The target is an N-acetyltransferase from Bacillota.

Target sequence: MIITTSRWYQDLDVCKQVDNRDKPYDTELLHSMYDYLCAHGDCYYIEYNGVLVGDVSLRDSGEIAIVICKEYQNKHIGRRCVIDMLKLAKEKEMAKVTANIYSFNAQSRRMFLSVGFRQTDEEWYEYAL

Starting minibinder sequence: MSERLRRRLEALVRRLRRLSGRVVRAFIDEEDGEAVAEVERDGKRFIVFAPFSAEPEDVEAMR

The two are predicted to dock like this:
């Protein structure tokens, strides 16, 4: 069930992008991940035209993470979801939002820069609220 | 917000309520006209990108 619902974690390219992982996520890891994100922030599935295509989370610390399945990347879905999370962070009166983006994930880095994030370390980006 | 964008938002909200789920909020990105909603169903949260069905008049209005 969860492997079918959150199918993007079975794509090795996505696993590499998200977590620098060379193996798909198994059921136990997926449940543990979602339990953590929901307990320490807000986590959302992303639905595009009736199809689940990814997830986005905003941790209580202000860290954002987003995953979009390969078939729906480059449709600006990620950019829009990040903007939504910035609005949520502002409503929560956070001072900034941060993102950890691996150096090989050029697509994600370009998207976050286009939203207005600034690089503050080798793999860290920030947006001041 | 234009009247066309407002009607598009209202249609999305009605559709999402009919399809099941509690609409927490909804808005339209004024730059591209895409409607987005935050929906809660079965104890889970969703960000929903759902263009409403194209009606003949809606298609004309988008041209």
């Amino acid at each position: 069930m969860i492997i079918t619902t959150s199918r993007w974690y079975q794509d090795l390219d996505v696993c590499k992008q998200v977590d620098n992982r060379d193996k798909p996520y198994d059921t136990e890891l997926l449940h543990s991940m979602y339990d953590y994100l929901c307990a320490h922030g807000d986590c959302y599935y992303i639905e595009y035209n009736g199809v689940l295509v990814g997830d986005v989370s905003l941790r209580d610390s202000g860290e954002i993470a987003i995953v979009i399945c390969k078939e729906y990347q480059n449709k600006h879905i990620g950019r829009r979801c990040v903007i939504d999370m910035l609005k949520l962070a502002k409503e929560k009166e956070m001072a900034k939002v941060t993102a950890n983006i691996y150096s090989f994930n050029a697509q994600s880095r370009r998207m976050f820069l286009s939203v207005g994030f600034r690089q503050t370390d080798e793999e860290w980006y920030e947006y001041a609220l | 917000m234009s009247e066309r964008l407002r009607r598009r938002l209202e249609a999305l909200v009605r559709r999402l309520r009919r399809l099941s789920g509690r609409v927490v909020r909804a808005f339209i990105d004024e730059e591209d006209g895409e409607a987005v909603a935050e929906v809660e169903r079965d104890g889970k949260r969703f960000i929903v990108f759902a263009p409403f069905s194209a009606e003949p008049e809606d298609v004309e209005a988008m041209r």

All structures here are modelled, and every effect on binding is a computational judgement of the predicted interface, not a measurement.

## Variant 1: p.Arg41Tyr

Arg41, on the binder's second strand, forms a salt bridge with target Glu47. With tyrosine in its place, the variant ranks worse than the starting design, which remains the reference (the best design so far). The variant cannot be placed reliably on the target, so its contacts are unknown. Loss of the charge pairing is a plausible cause.

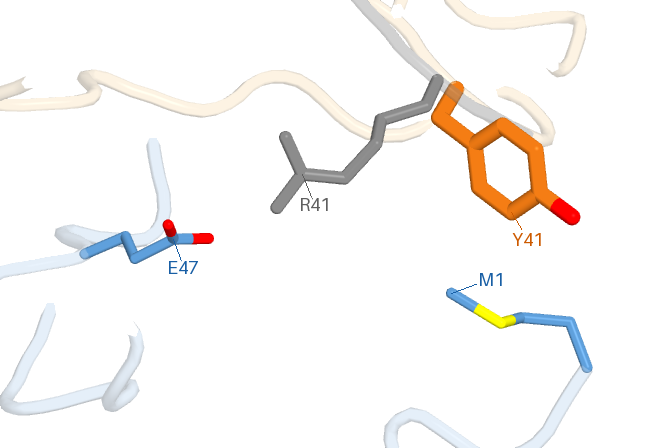
Binder p.Arg41Tyr near target Met1 and Glu47, with the old side chain in gray, the new one in orange and target residues in blue. Each close-up shows one of several predicted models, with close polar atoms joined by dashes; the text counts only contacts that most of the models share.

## Variant 2: p.Arg45Ile

On the binder's third strand, Arg45 makes a salt bridge with target Asp42, packs against and hydrogen-bonds to target Tyr44, and pairs its backbone with target Tyr45. Isoleucine here is predicted to diminish binding sharply. No trustworthy arrangement of the complex emerges, so the penalty cannot be traced to any particular contact.

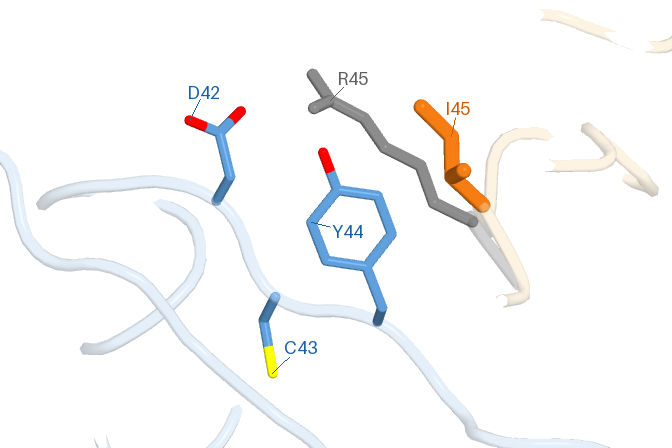
Binder p.Arg45Ile beside target Asp42, Cys43 and Tyr44.

## Variant 3: p.Arg25Lys

Lysine replaces Arg25, a first-strand binder residue salt-bridged to target Glu91. The ranking is essentially unchanged, and the reference is kept. Lys25 only grazes Glu91, and binder Phe27 loses contact with target Asp84, suggesting that neither interaction contributes much.

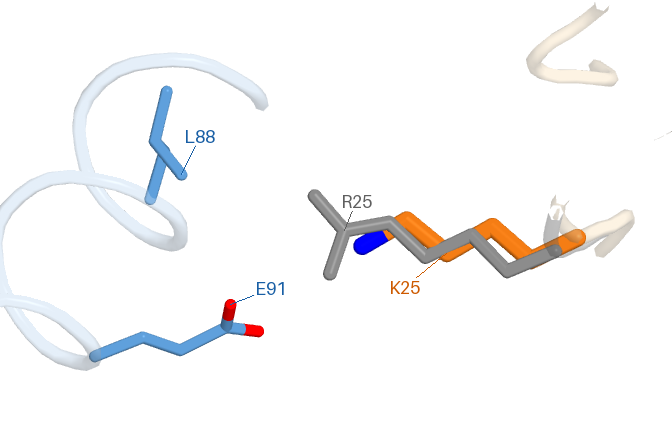
Binder p.Arg25Lys with target Leu88 and Glu91.

## Variant 4: p.Glu34Phe

Glu34, on the binder's second strand, lies against target Arg80. The phenylalanine variant ranks far better and becomes the reference. Its ring packs against target Tyr48 and His76. Binder Asp32 gains packing and a hydrogen bond with that histidine, while binder Phe27 trades target Asp84 for Arg80. An aromatic ring probably covers this patch more effectively than a carboxylate, which is costly to remove from water.

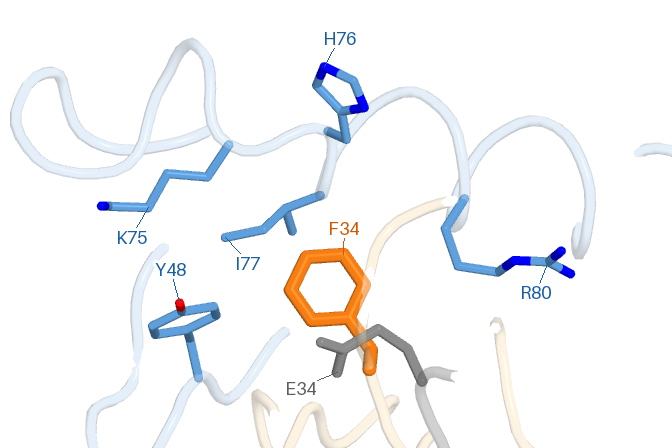
Binder p.Glu34Phe among target Tyr48, His76, Ile77 and Arg80.

## Variant 5: p.Asp29Gln

In the new reference, Asp29 on the binder's first strand forms a salt bridge with target Arg80. Changing it to glutamine gives a far worse ranking. Gln29 touches and hydrogen-bonds to Arg80, but a neutral amide apparently cannot replace the negative charge. The binder also loses the Asp32 hydrogen bond and Phe34 packing at target His76, along with the contact of its Pro51 with target Tyr48.

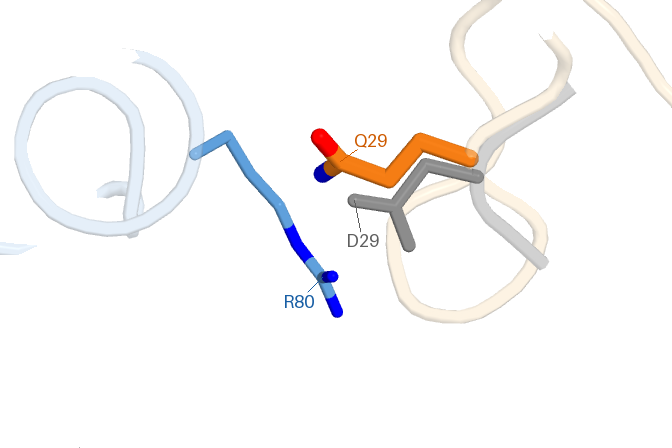
Binder p.Asp29Gln next to target Arg80.

## Variant 6: p.Phe49Glu

Binder Phe49, on the third strand, contacts target Ile46, Tyr48, Ile77, Arg80 and Cys81, and its backbone hydrogen-bonds to target Glu47 and Asn49. Glutamate is predicted to diminish binding greatly. It keeps the backbone bonds and forms a salt bridge with Arg80, but packs only against Ile77 and Arg80, while binder Asp29 loses its own bridge to that arginine. The likely cost is a charge placed in a largely nonpolar pocket, where it competes with an existing ion pair.

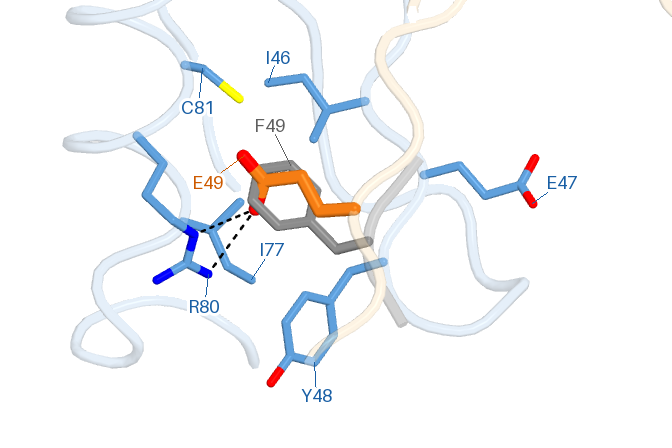
Binder p.Phe49Glu among target Ile46, Tyr48, Ile77, Arg80 and Cys81.

## Variant 7: p.Phe49Leu

The same binder phenylalanine, lodged between the target's Ile46 strand and Ile77 helix, is changed to leucine. This mutation is predicted to boost binding and is carried forward with p.Glu34Phe. Leu49 retains the backbone bonds and touches target Ile77 and Arg80, both of which binder Phe34 now reaches too. A smaller side chain that is still hydrophobic may let the neighbouring ring settle against the helix.

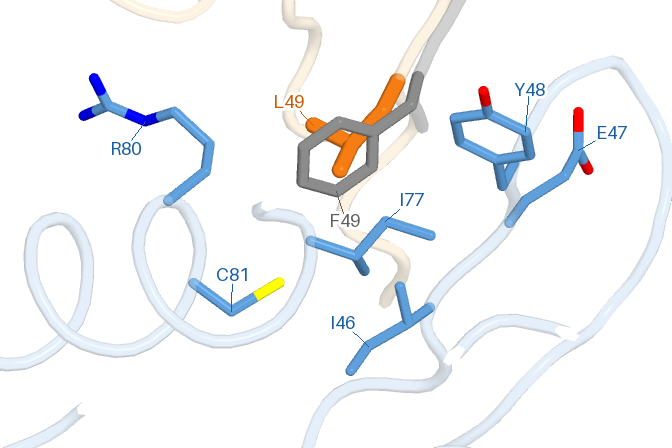
Binder p.Phe49Leu with target Ile46, Tyr48, Ile77, Arg80 and Cys81.

## Variant 8: p.Glu38Val

Glu38, on the binder's second strand, rests against target Tyr44 and hydrogen-bonds to it. The valine variant ranks about level with the reference and is not retained. Val38 hardly reaches the tyrosine, and binder Arg45 stops packing against target Asp42. The glutamate's hydrogen bond seems dispensable, perhaps because water can satisfy the same groups.

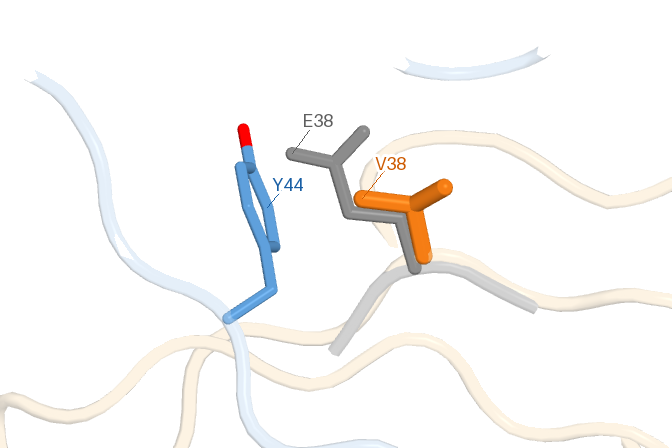
Binder p.Glu38Val beside target Tyr44.

## Variant 9: p.Arg45Tyr

Tyrosine replaces binder Arg45, which lies against target Asp42 and Tyr44 and pairs its charge with the aspartate. Predicted binding scarcely changes, so the reference stands. The new residue gives up Asp42 but preserves the Tyr44 contact and the backbone bond to target Tyr45. The salt bridge therefore appears unnecessary in this background.

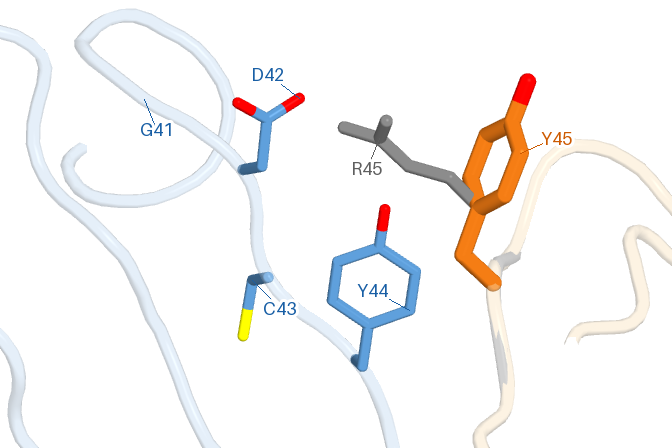
Binder p.Arg45Tyr near target Gly41, Asp42, Cys43 and Tyr44.

## Variant 10: p.Val48Leu

Val48, on the binder's third strand, touches target Glu47. Lengthening it to leucine makes the design rank worse. Leu48 touches the same glutamate, and the only loss is packing between binder Arg45 and target Asp42, so the contacts explain little. Valine's β-branched shape, which favors strands, may better support this segment.

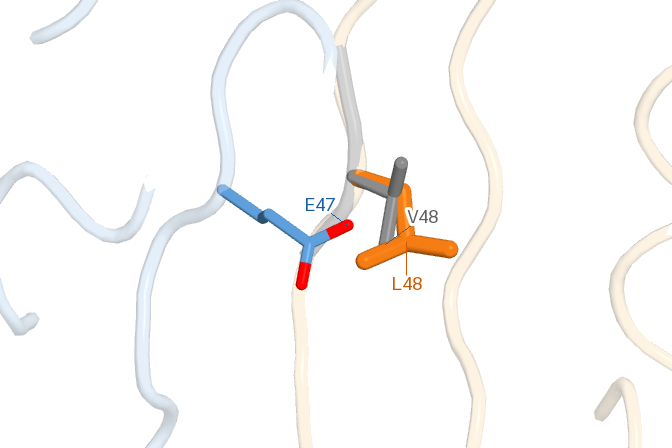
Binder p.Val48Leu next to target Glu47.

## Variant 11: p.Asp29Gln

This mutation is now made in the reference carrying Leu49, where binder Asp29 both packs against target Arg80 and forms a salt bridge with it. Once again the variant ranks far worse. Gln29 retains only the packing. Binder Asp32 leaves target His76 and pairs with Arg80, and binder Glu31 loses its bridge to target Arg79. The charge at position 29 probably helps keep the adjoining acidic loop aligned with its partners.

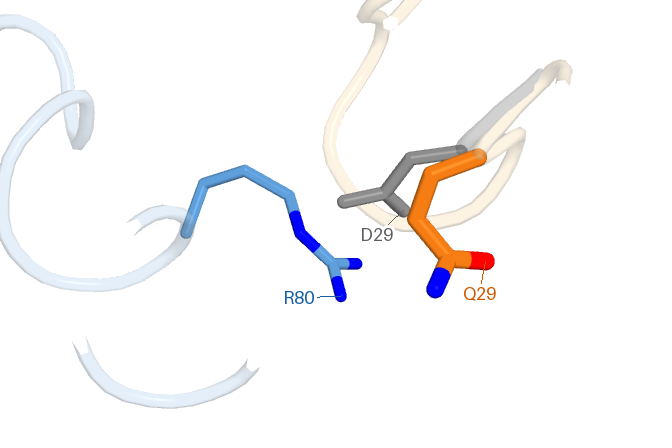
Binder p.Asp29Gln with target Arg80.

## Variant 12: p.Val36Tyr

Val36, on the binder's second strand, sits against target Arg80. Tyrosine at this site is predicted to diminish binding severely. It still contacts Arg80, but binder Phe27 no longer does. Binder Asp32 exchanges its hydrogen bond to target His76 for a bridge to the arginine, and binder Glu31 loses its pairing with target Arg79. The large ring likely crowds the side chains around Arg80.

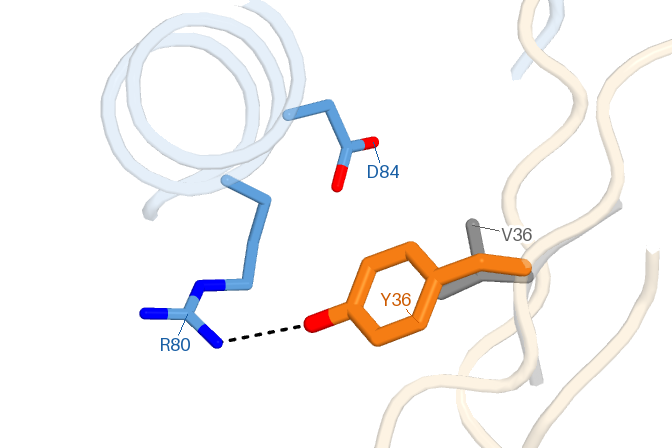
Binder p.Val36Tyr near target Arg80 and Asp84.

## Variant 13: p.Phe27Glu

Glutamate replaces Phe27, a first-strand binder residue that leans on target Arg80. The result ranks worse. Glu27 keeps that contact and adds salt bridges to target Arg80 and Lys87, while binder Leu49 loses touch with target Ile77. The new ion pairs may not repay the loss of the ring's nonpolar surface.

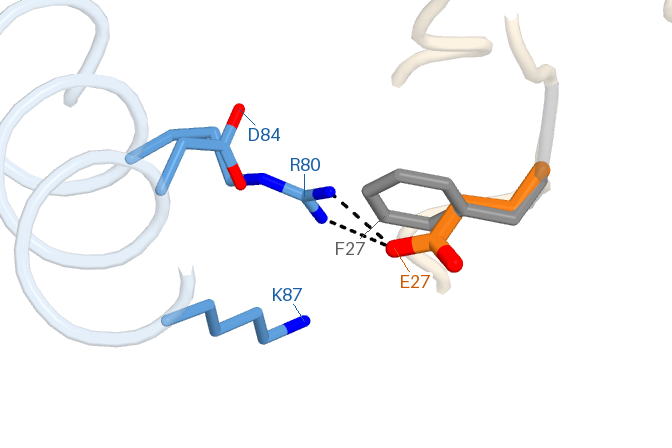
Binder p.Phe27Glu with target Arg80, Asp84 and Lys87.

## Variant 14: p.Phe34Trp

Binder Phe34 contacts target Tyr48, His76, Ile77 and Arg80 in the reference. Enlarging it to tryptophan is predicted to diminish binding. Trp34 keeps these partners except Arg80. Binder Asp32 gains a bridge to that arginine but loses its hydrogen bond to His76, and binder Glu31 no longer pairs with target Arg79. The site seems to suit a phenyl ring better than the bulkier indole.

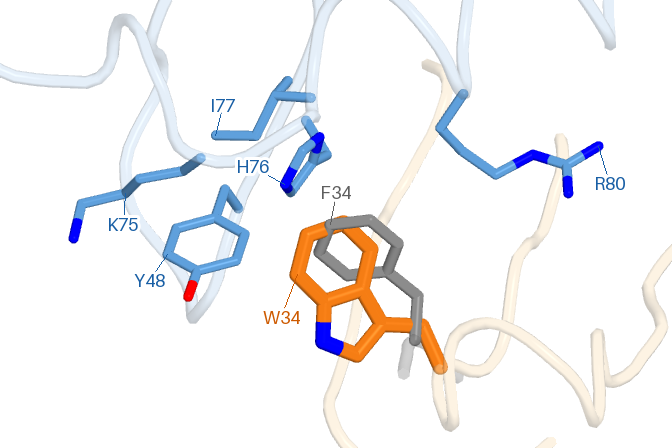
Binder p.Phe34Trp among target Tyr48, His76, Ile77 and Arg80.

## Variant 15: p.Arg8Leu

Arg8 lies in the binder's first helix and makes no persistent contact with the target. With leucine there, the design ranks better and becomes the reference. Leu8 has no lasting target partner either, but new contacts appear elsewhere: binder Lys44 with target Ile3, binder Ile47 with target Asp84, and binder Leu49 with target Tyr48. The effect is presumably indirect, perhaps through how the helix supports the binder's sheet.

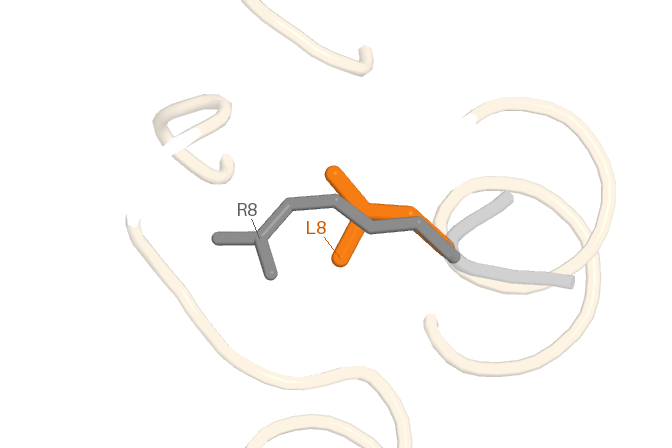
Binder p.Arg8Leu, with no target residue near enough to be drawn.

## Variant 16: p.Lys44Glu

Lys44, on the binder's third strand, touches target Ile3 and Tyr45. Reversing its charge with glutamate leaves the ranking much as it was, and the mutation is not kept. Glu44 loses Ile3 but stays against the tyrosine, which suggests that this contact depends little on the sign of the charge.

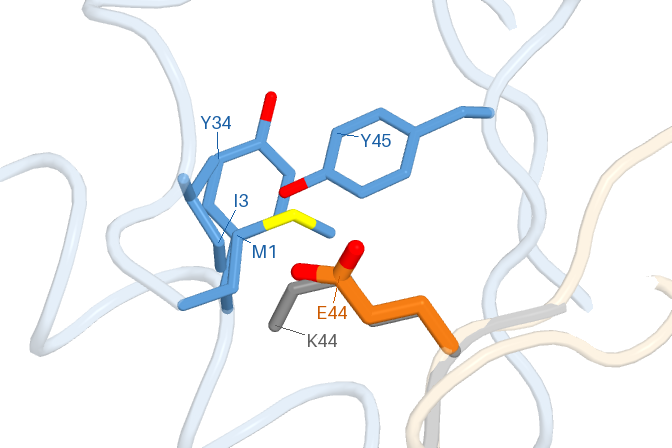
Binder p.Lys44Glu near target Met1, Ile3, Tyr34 and Tyr45.

## Variant 17: p.Ile47Arg

Binder Ile47, on the third strand, packs against target Tyr44, Cys81 and Asp84, and pairs its backbone with target Tyr45 and Glu47. Arginine has no appreciable effect on predicted binding, and the reference is unchanged. Arg47 preserves the backbone bonds and the Tyr44 and Asp84 contacts, adding a salt bridge to the latter. That gain may offset lost packing with Cys81 and, elsewhere, with target Ile3 and Tyr48.

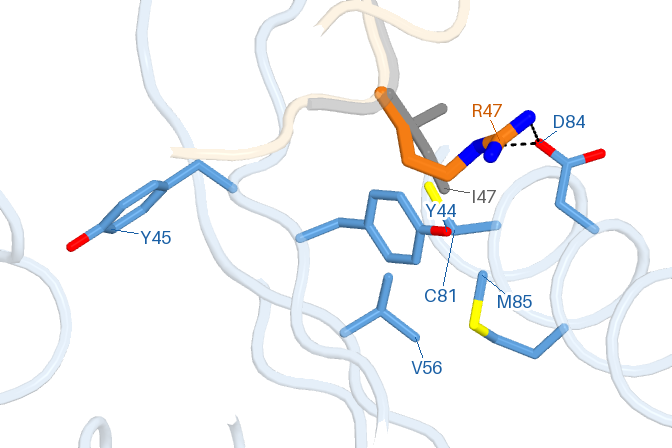
Binder p.Ile47Arg among target Tyr44, Tyr45, Cys81 and Asp84.

## Variant 18: p.Arg45Pro

Proline replaces binder Arg45, which engages target Asp42 and Tyr44 and shares a backbone bond with target Tyr45. The variant ranks on a par with the reference and is not adopted. The Asp42 interactions disappear, as does the contact of binder Lys44 with target Ile3, but the Tyr44 packing and backbone bond survive. Proline lacks an amide hydrogen, so this position presumably accepts that bond through its carbonyl.

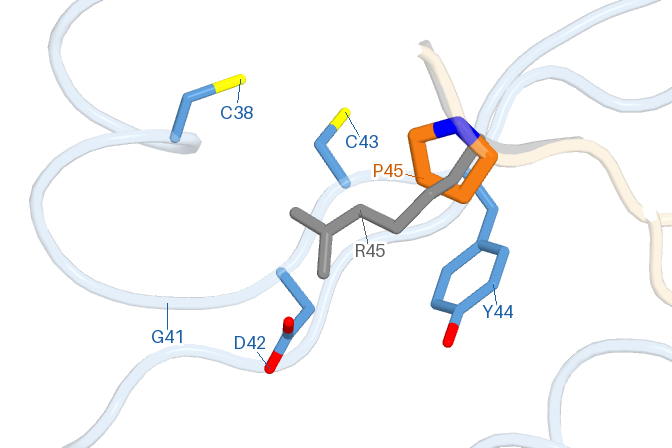
Binder p.Arg45Pro beside target Asp42, Cys43 and Tyr44.

## Variant 19: p.Arg45Lys

Binder Arg45, salt-bridged to target Asp42 and resting on target Tyr44, is changed to lysine. Predicted binding is about the same, and the reference keeps arginine. Lys45 maintains both interactions and the backbone bond to target Tyr45. Since tyrosine and proline are also tolerated, the shared packing and backbone pairing probably matter more than charge. The isoleucine penalty, seen in the starting background, remains unexplained.

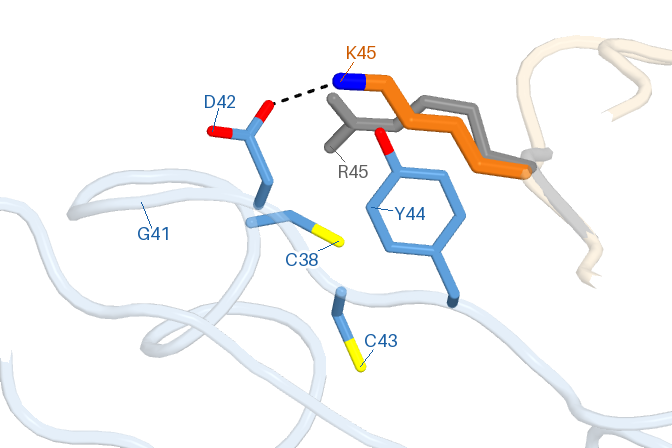
Binder p.Arg45Lys with target Asp42, Cys43 and Tyr44.

## Final design

The best design overall is variant 15, p.Arg8Leu+p.Glu34Phe+p.Phe49Leu. It ranks far better than the starting design, and its interface is predicted with confidence.

Final sequence: MSERLRRLLEALVRRLRRLSGRVVRAFIDEEDGFAVAEVERDGKRFIVLAPFSAEPEDVEAMR

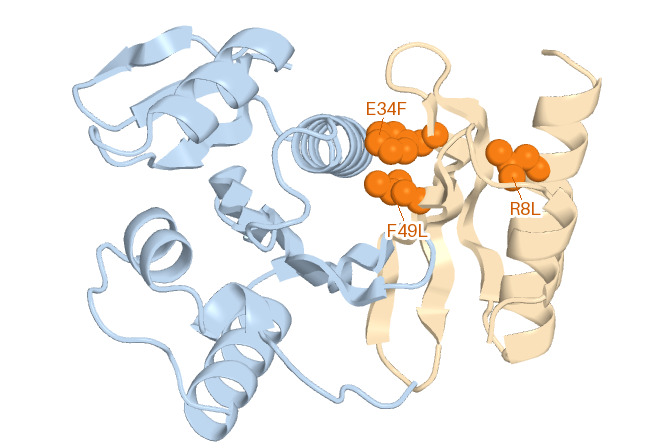
The whole final complex, with the target in pale blue, the binder in pale orange and side chains that differ from the start as orange spheres.

## What the predictions favor

The predictions favor a binder whose third strand pairs, through the backbone of positions 45, 47 and 49, with target Tyr45, Glu47 and Asn49. Beside this pairing, they reward well-fitted hydrophobic side chains on the patch formed by target Tyr48, His76, Ile77 and Arg80. Phenylalanine at binder position 34 ranks far above glutamate and also above tryptophan. At position 49, leucine is preferred to phenylalanine, and glutamate is heavily penalized.

Target Arg80 is best served by the negative charge of binder Asp29, together with a compact Val36 and a nonpolar Phe27. Glutamine at 29, tyrosine at 36 and glutamate at 27 are all disfavored, and a new salt bridge to this arginine does not by itself improve a design. Elsewhere on the binder, valine is preferred to leucine at 48, arginine to tyrosine at 41, and leucine to arginine at 8, outside the interface.

Binder positions 25, 38, 44 and 47 tolerate the mutations tried, as does 45 apart from isoleucine. These sites appear to offer the most freedom, whereas the predictions call for a close match in size and charge around target Arg80.